# A nanobody against a grass lipid transfer protein fold

The starting design is a 113-residue nanobody, numbered sequentially along its chain. Its target is a bifunctional inhibitor/plant lipid transfer protein/seed storage helical domain-containing protein from the Andropogoneae grasses. All structures and outcomes here are computed, so every statement about binding is a prediction and not a measurement.

Target sequence: MMYTKVILRLMAFSLVFSMLVTHQACGEEDCYEDKEAVKSRCKKSINIVGNFVEPTAKCCEKVRASNMACICRKITAKEQLLVLSVVKLVQVARKCGNPVAAGSKCGIWTIPPAVGAQA

Starting nanobody: EVQLVESGGGVVQPGGSLRLSCVASRIIVSLAVMAWYRQTPGNQRDWLATILPSGKTYYADSVKGRFTVSRDNAKNTVYLQMNSLRPEDTALYYCRDPLGDYWGQGTLVTVSS

The two are predicted to dock like this:
């Protein structure tokens, strides 16, 4: 009797956790890990400080394997102010052969036609 | 459109000091990443210093200890204090908003005996 109630409560907690994870997984979570990897591998080329540095082969490998438009939509205001230059990020995407479309946003910045890919 | 106007350039002897000013419009300097660059003829613009919205500052090795970037939020102005100036500091100095890719017109600094 008591074991049955405990088991039902444990199963209910597990079910609630599964539903919460599934609910939170809705949307554009697919590129979050890619965003963090691009931030890490391309750090020198997208640094908010200093001269532009040409992207390395490791940076470009990750950029080509990533949905850069999705990454641009996931750039937070804090990241754009403190960590990375969205202008440099879009330039890196272009130099790596995976440009982001002109007219779309990267963070709060709208990509001009001269910088982005034509749709 | 963002406008950046540099001033304070001039002629100074080696070892001297100058303070450059960059007055901004249509951008709030306290909420922006602001930077100083310089350029000599035939060369690309070279980064010198950056000030973040937090007030954190960064410097190129060539100017670290001699140059100080600061801002006056009430005047919407960014400063570059240049001390212990050398002949190789002779250049056209630019203020920049790297996030919006905006440049000022530049102010000329000449360091010569």
């Amino acid at each position: 009797m008591m074991y049955t109630k405990v088991i039902l409560r444990l199963m209910a907690f597990s079910l609630v956790f599964s539903m919460l994870v599934t609910h939170q997984a809705c949307g554009e979570e697919d590129c979050y890990e890619d965003k963090e990897a691009v931030k890490s591998r391309c750090k020198k080329s997208i640094n908010i400080v200093g001269n532009f540095v040409e992207p390395t082969a490791k940076c470009c490998e990750k950029v080509r394997a990533s949905n850069m438009a999705c990454i641009c939509r996931k750039i937070t205001a804090k990241e754009q102010l403190l960590v990375l230059s969205v202008v440099k990020l879009v330039q890196v995407a272009r130099k790596c052969g995976n440009p982001v479309a002109a007219g779309s946003k990267c963070g709060i910045w709208t990509i001009p036609p001269a910088v982005g890919a034509q749709a | 459109e963002v406008q950046l106007v540099e001033s304070g350039g001039g002629v100074v002897q080696p070892g001297g000091s100058l303070r450059l000013s960059c007055v901004a419009s249509r951008i709030i300097v306290s909420l922006a990443v602001m930077a100083w660059y310089r350029q000599t003829p035939g060369n690309q613009r070279d980064w010198l210093a950056t000030i973040l919205p937090s007030g954190k500052t960064y410097y190129a090795d060539s100017v670290k200890g001699r140059f100080t970037v600061s801002r006056d939020n009430a005047k919407n102005t960014v400063y570059l204090q240049m001390n212990s100036l050398r002949p190789e500091d002779t250049a056209l100095y630019y203020c920049r908003d790297p996030l919006g890719d905006y440049w000022g017109q530049g102010t000329l600094v000449t360091v010569s005996s």

The nanobody sits against a target loop running from I48 to N51. Its V33, in CDR1, rests on target I48, while T50 and Y58, in CDR2, meet target V49. Framework residue W47 lies along the target's V49, G50 and N51, and its backbone forms a hydrogen bond with N51. Its neighbor D46 makes a second hydrogen bond to that asparagine.

Each design makes one swap in the nanobody and is compared with the baseline, the best design up to that point.

## Y58D

The first swap puts a short, acidic aspartate in place of Y58, the CDR2 tyrosine lying against target V49. The design underperforms in silico, and no reliable placement on the target emerges. A likely cause is the negative charge, since a carboxylate is costly to pull out of water and valine offers it no polar partner.

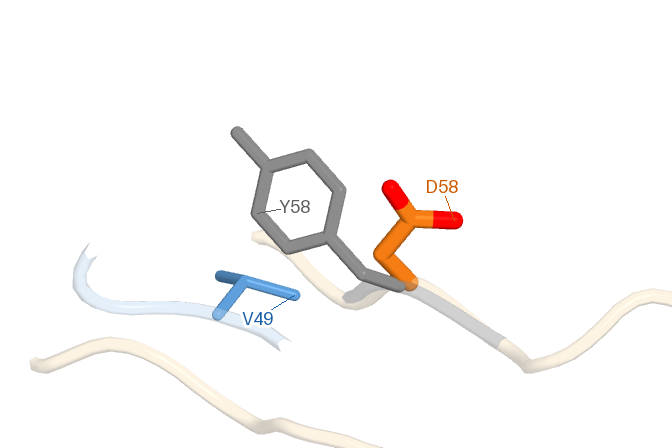
Y58D is overlaid on the baseline pose near target V49, with the old side chain in gray, the new one in orange and target residues in blue. Each close-up shows one of several predicted models, with close polar atoms joined by dashes; some don't hold up in repeat predictions, and the text doesn't count them.

## L52D

L52, also in CDR2, only grazes the target's I48 and L81. Changing it to aspartate gives a design that underperforms in silico. Its position on the target is uncertain, so no new contacts can be assigned. Even a light contact may matter here, because leucine suits two greasy neighbors much better than a water-loving side chain does.

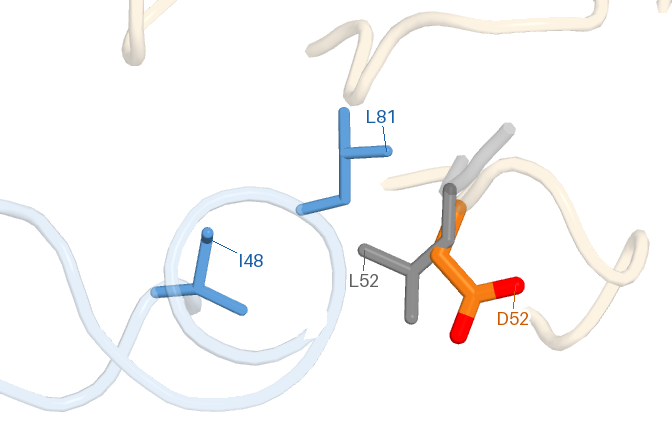
The L52D swap is shown beside target I48 and L81.

## L52S

Serine, small and neutral, next replaces the same leucine at the edge of target I48 and L81. In silico, it underperforms the baseline and leaves the binding arrangement unresolved. Charge therefore cannot be the whole explanation at this position, and the loss of nonpolar surface is a plausible common cause.

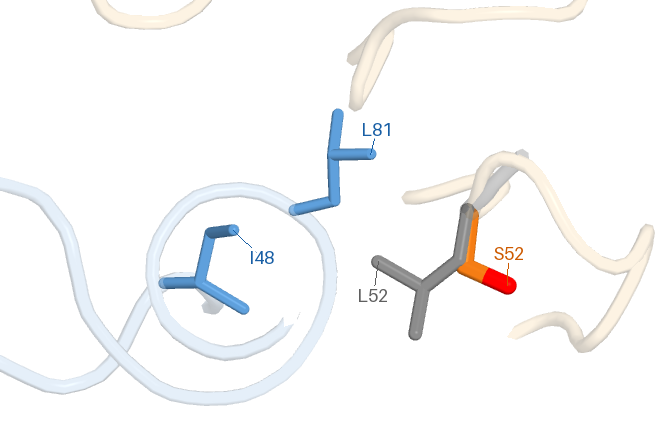
L52S is superimposed on the baseline pose, with target I48 and L81.

## T50M

The nanobody's T50 holds a short, branched side chain against target V49. Methionine is longer, more flexible and less polar. This design underperforms in silico, without a dependable pose. Although methionine is chemically compatible with valine, the space beside the target loop may call for threonine's particular shape.

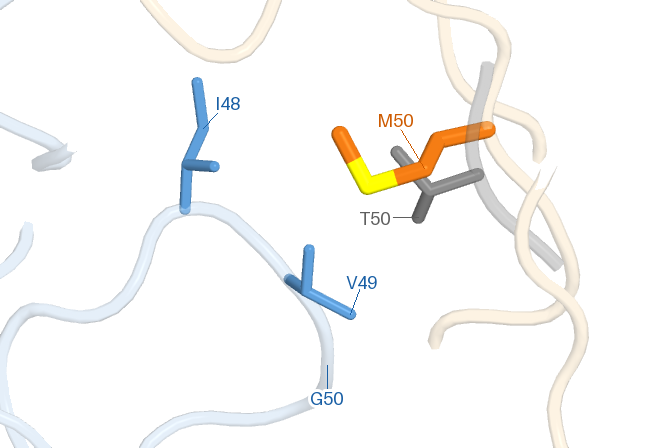
T50M appears next to target I48, V49 and G50.

## Y58F

Phenylalanine removes just the hydroxyl from Y58, whose partner is target V49. The result is on a par with the baseline in silico, and tyrosine stays. F58 still lies against V49, which suggests that the hydroxyl adds little to this nonpolar contact.

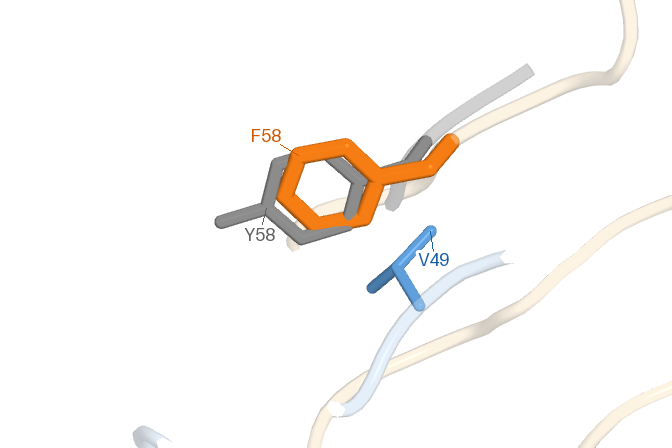
Y58F is shown with target V49.

## T50Y

Tyrosine keeps a hydroxyl at position 50 but carries it on a large ring, where threonine meets target V49 at short range. The swap underperforms in silico, and the model cannot place the nanobody with any certainty. Crowding is a reasonable inference, as the neighboring target loop probably leaves little room for a ring.

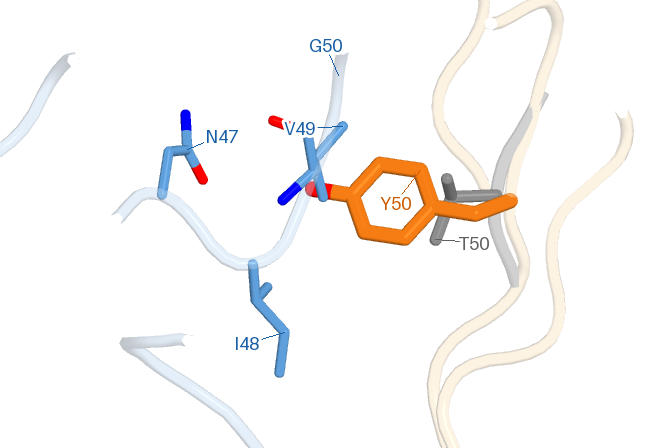
T50Y is laid over the baseline pose beside target N47, I48, V49 and G50.

## L52Q

Glutamine offers roughly the bulk of L52, which brushes target I48 and L81, but ends in a polar amide. It underperforms in silico and yields no trustworthy complex. With acidic, small and larger neutral replacements all falling short, leucine's hydrophobic character seems to matter, either to the target or to the shape of CDR2.

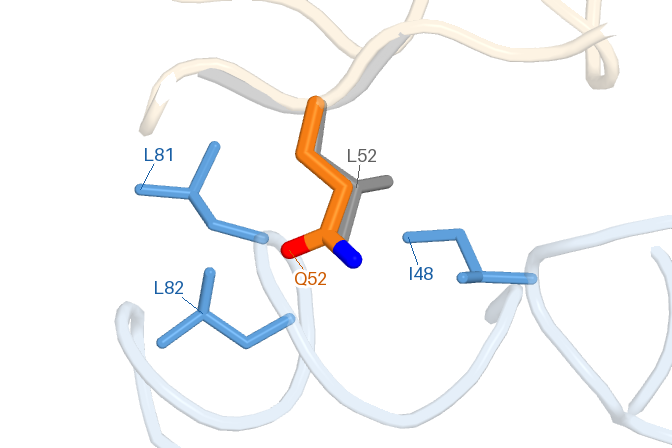
L52Q is overlaid on the baseline pose near target I48, L81 and L82.

## T50W

Tryptophan, the largest side chain, takes over from the threonine touching target V49. The design underperforms the baseline in silico, and its docking is uncertain. A rigid double ring could keep the target loop from settling against the nanobody, which would also disturb the nearby framework contacts.

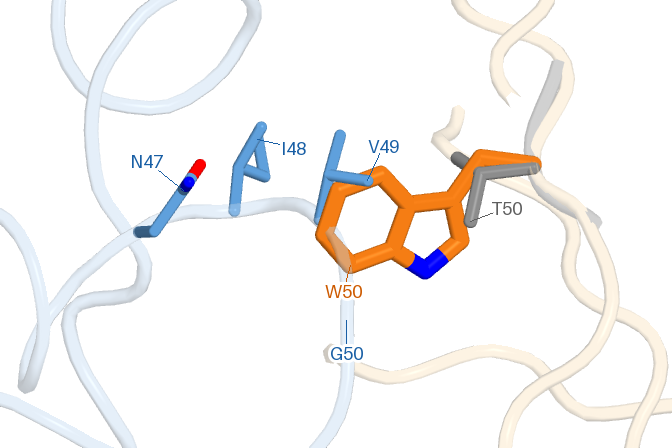
T50W is superimposed on the baseline pose, with target N47, I48, V49 and G50.

## T50A

Alanine trims T50 to a single methyl group, removing the branch that faces target V49. The smaller residue underperforms in silico, with no well-defined pose. Crowding cannot explain this result. Threonine probably fills its space closely, so that a gap is costly just as excess bulk is.

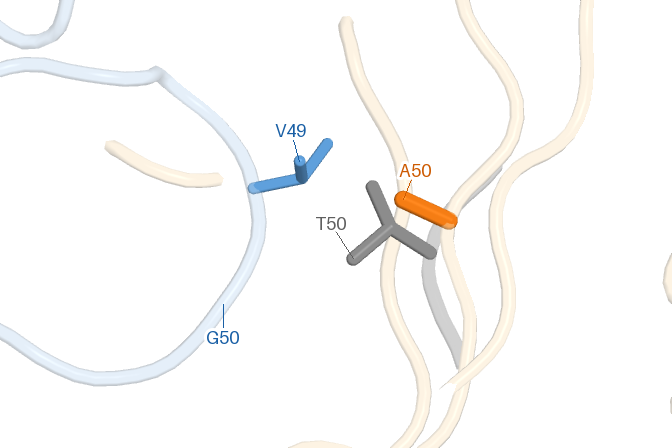
T50A is shown beside target V49 and G50.

## T50K

Here the contact between T50 and target V49 passes to lysine, a long chain with a positive tip. In silico the design underperforms, and no convincing arrangement of the two proteins is found. Lysine likely adds an unpaired charge to a poor fit, because this stretch of the target loop has no acidic side chain.

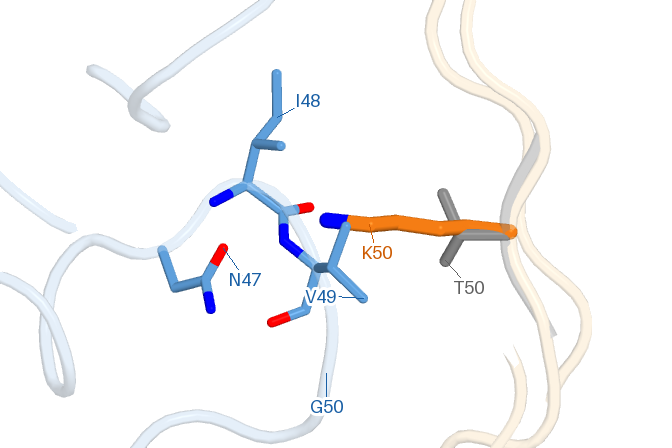
T50K is laid onto the baseline pose near target N47, I48, V49 and G50.

## V33L

In CDR1, V33 rests against target I48. Leucine adds one carbon and moves the branch point outward. Modest as it is, the swap underperforms in silico and leaves the pose in doubt. Both residues are hydrophobic, so shape is the likelier explanation, with compact valine fitting where leucine may reach too far.

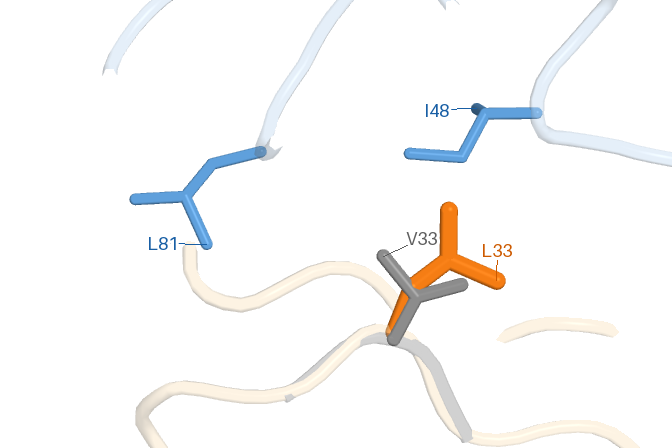
V33L is overlaid on the baseline pose, with target I48 and L81.

## L99Q

L99, in CDR3, makes only glancing contact with target I48, Q80 and V87. With glutamine in its place, the design outperforms the baseline in silico, and L99Q is carried forward.

Q99 sits against target I48 and Q80 and forms a hydrogen bond to the Q80 backbone. Its carbon stem can provide nonpolar contact while its amide reaches a main-chain partner, something leucine's side chain cannot do. That combination probably explains the gain.

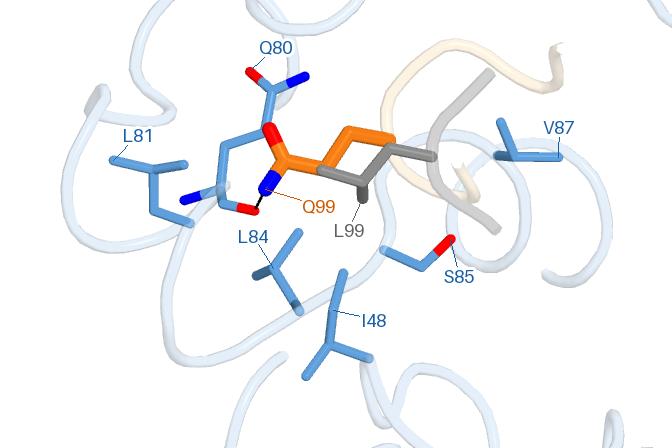
L99Q is shown among target I48, Q80, L81, L84, S85 and V87.

## G100L

The next CDR3 residue, G100, has no side chain and meets the target through a backbone hydrogen bond to W109. Leucine here outperforms glycine in silico by a wide margin, so the baseline becomes L99Q/G100L.

L100 keeps the hydrogen bond and adds a contact with target I108. Covering that isoleucine is the likely benefit, and replacing flexible glycine may also steady the loop.

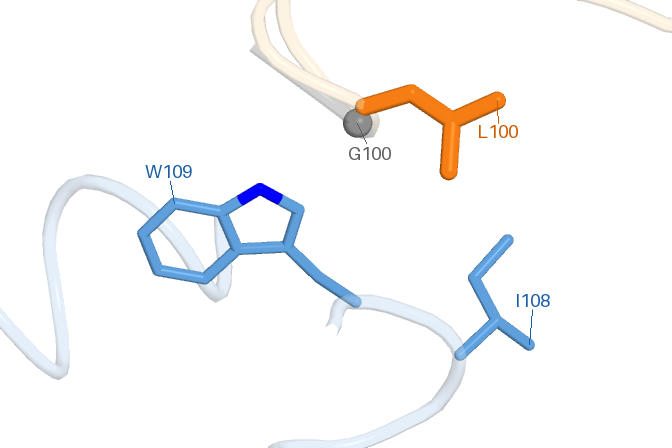
G100L appears beside target I108 and W109.

## P98V

P98 lies at the start of CDR3, just within reach of target S85 and V87. Valine removes its ring constraint on the backbone. The design greatly outperforms the baseline in silico, and P98V joins the two earlier swaps.

V98 itself only skims target I48, S85 and V87, too little to account for so large a change. Elsewhere, however, nanobody V33 gains a contact with target L81, and Q99 gains one with target I108. The effect is probably indirect, with valine supporting a loop shape that seats its neighbors better.

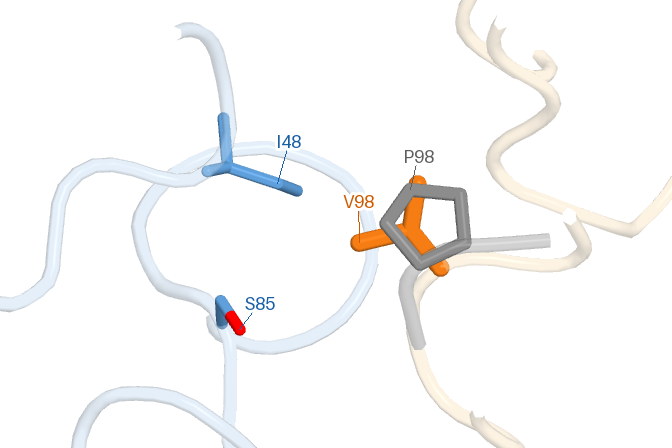
P98V is shown with target I48 and S85.

## Q99F

In the current baseline, Q99 forms hydrogen bonds to the target backbone at Q80, L84 and V86, and lies against Q80 and I108. Phenylalanine exchanges its amide for an aromatic ring. The design underperforms severely in silico, and glutamine stays.

F99 touches target Q80 and L81 but makes none of those hydrogen bonds. Nanobody P53 also loses its contact with target L81, and D101 its contact with target W109. Despite the greasy side chains around it, this spot appears to need a polar group that satisfies the target's main chain.

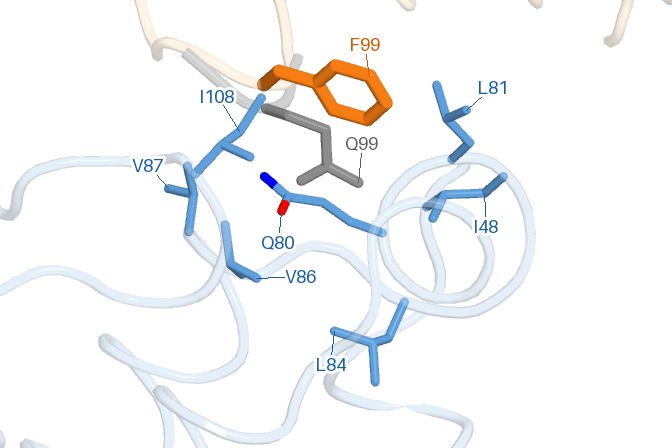
Q99F is drawn among target I48, Q80, L81, L84, V86, V87 and I108.

## T50R

With the three CDR3 swaps in place, arginine replaces T50, which still touches target V49. In silico, this underperforms the baseline by a long way, and no credible pose remains. A long, charged side chain probably mismatches the site in both shape and chemistry, and the remodeled CDR3 does not compensate.

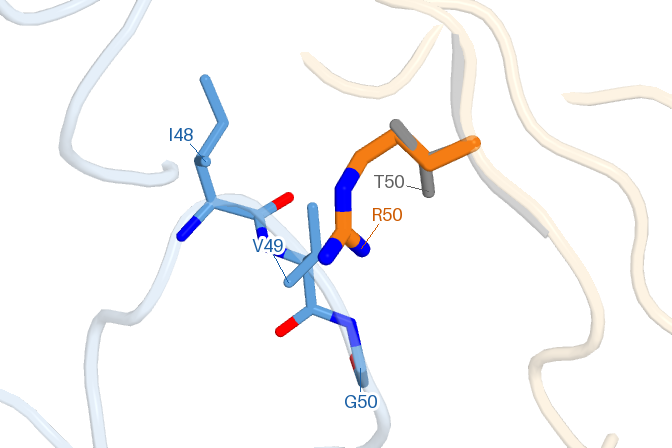
T50R is superimposed on the baseline pose near target I48, V49 and G50.

## V98A

Alanine removes two methyl groups from V98, which lightly touches target I48, S85 and V87. The design underperforms in silico, so valine is retained.

A98 still grazes S85 and V87, but Q99 loses its hydrogen bonds to target L84 and V86 and its contact with I108. L100 regains a backbone hydrogen bond to target W109, absent from the current baseline, without making up the difference. Valine's branched bulk thus seems to help position Q99, beyond any benefit of removing proline.

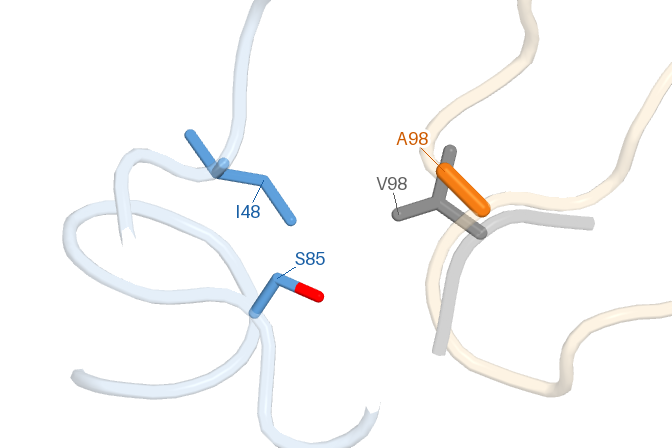
V98A is shown beside target I48 and S85.

## Y58S

Serine replaces the ring of Y58, beside target V49, with a small neutral side chain. The design roughly matches the baseline in silico and is not carried forward. S58 still reaches V49, although nanobody V33 loses its contact with target L81. In this background the ring appears dispensable, which fits charge being the trouble with aspartate.

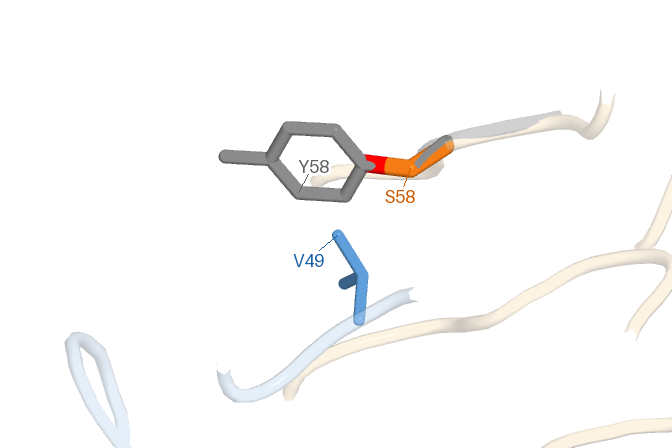
Y58S appears next to target V49.

## Y58H

Histidine offers a smaller, more polar ring for the contact that Y58 makes with target V49. Its performance in silico is about level with the baseline, which stays unchanged. H58 maintains the V49 contact, consistent with a position that accepts varied side chains when they are largely uncharged.

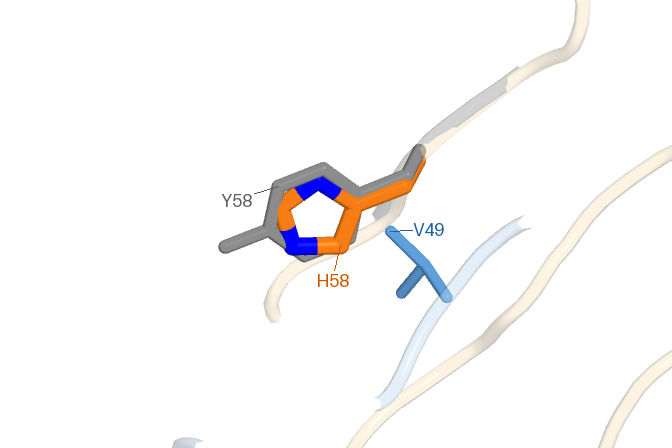
Y58H is shown with target V49.

## The resulting design

The best design is P98V/L99Q/G100L. It far outperforms the starting nanobody in silico, and its interface is predicted with confidence.

Final nanobody: EVQLVESGGGVVQPGGSLRLSCVASRIIVSLAVMAWYRQTPGNQRDWLATILPSGKTYYADSVKGRFTVSRDNAKNTVYLQMNSLRPEDTALYYCRDVQLDYWGQGTLVTVSS

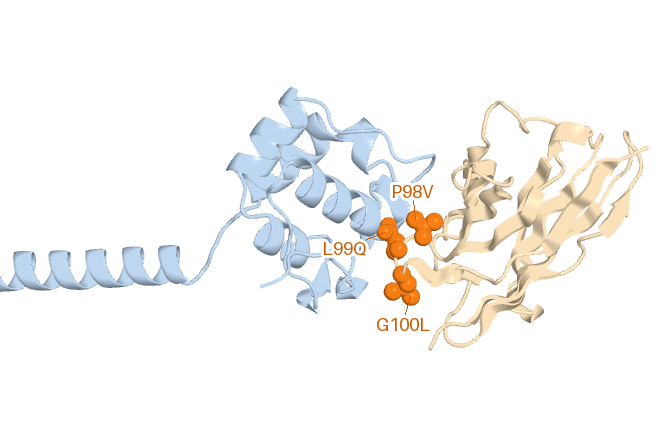
The whole final complex shows the target in pale blue and the nanobody in pale orange, with the side chains that differ from the start as orange spheres.

## What this target wants from a binder

At the target's I48–N51 loop, the predictions favor a close fit from compact side chains. They prefer valine to leucine at nanobody position 33, and threonine at 50 to every smaller, larger or charged alternative tried. Hydrophobic L52 is favored despite its slight contact. Position 58 tolerates tyrosine, phenylalanine, histidine or serine, while aspartate is best avoided. Framework D46 and W47 hold target N51 in both the starting and final models, though neither was varied.

The predicted gains come from CDR3. Position 99 favors glutamine, whose amide can bond to the target backbone at Q80, L84 and V86, over a purely nonpolar leucine or phenylalanine. Branched valine at 98 appears to support that arrangement better than proline or alanine, and leucine at 100 covers target I108. Around this core, nanobody P53 meets target L81, and D101 meets target V87 and W109. Overall, the predictions favor well-fitted nonpolar contacts around a precisely placed amide, with charge kept away from the target's hydrophobic I48 and V49.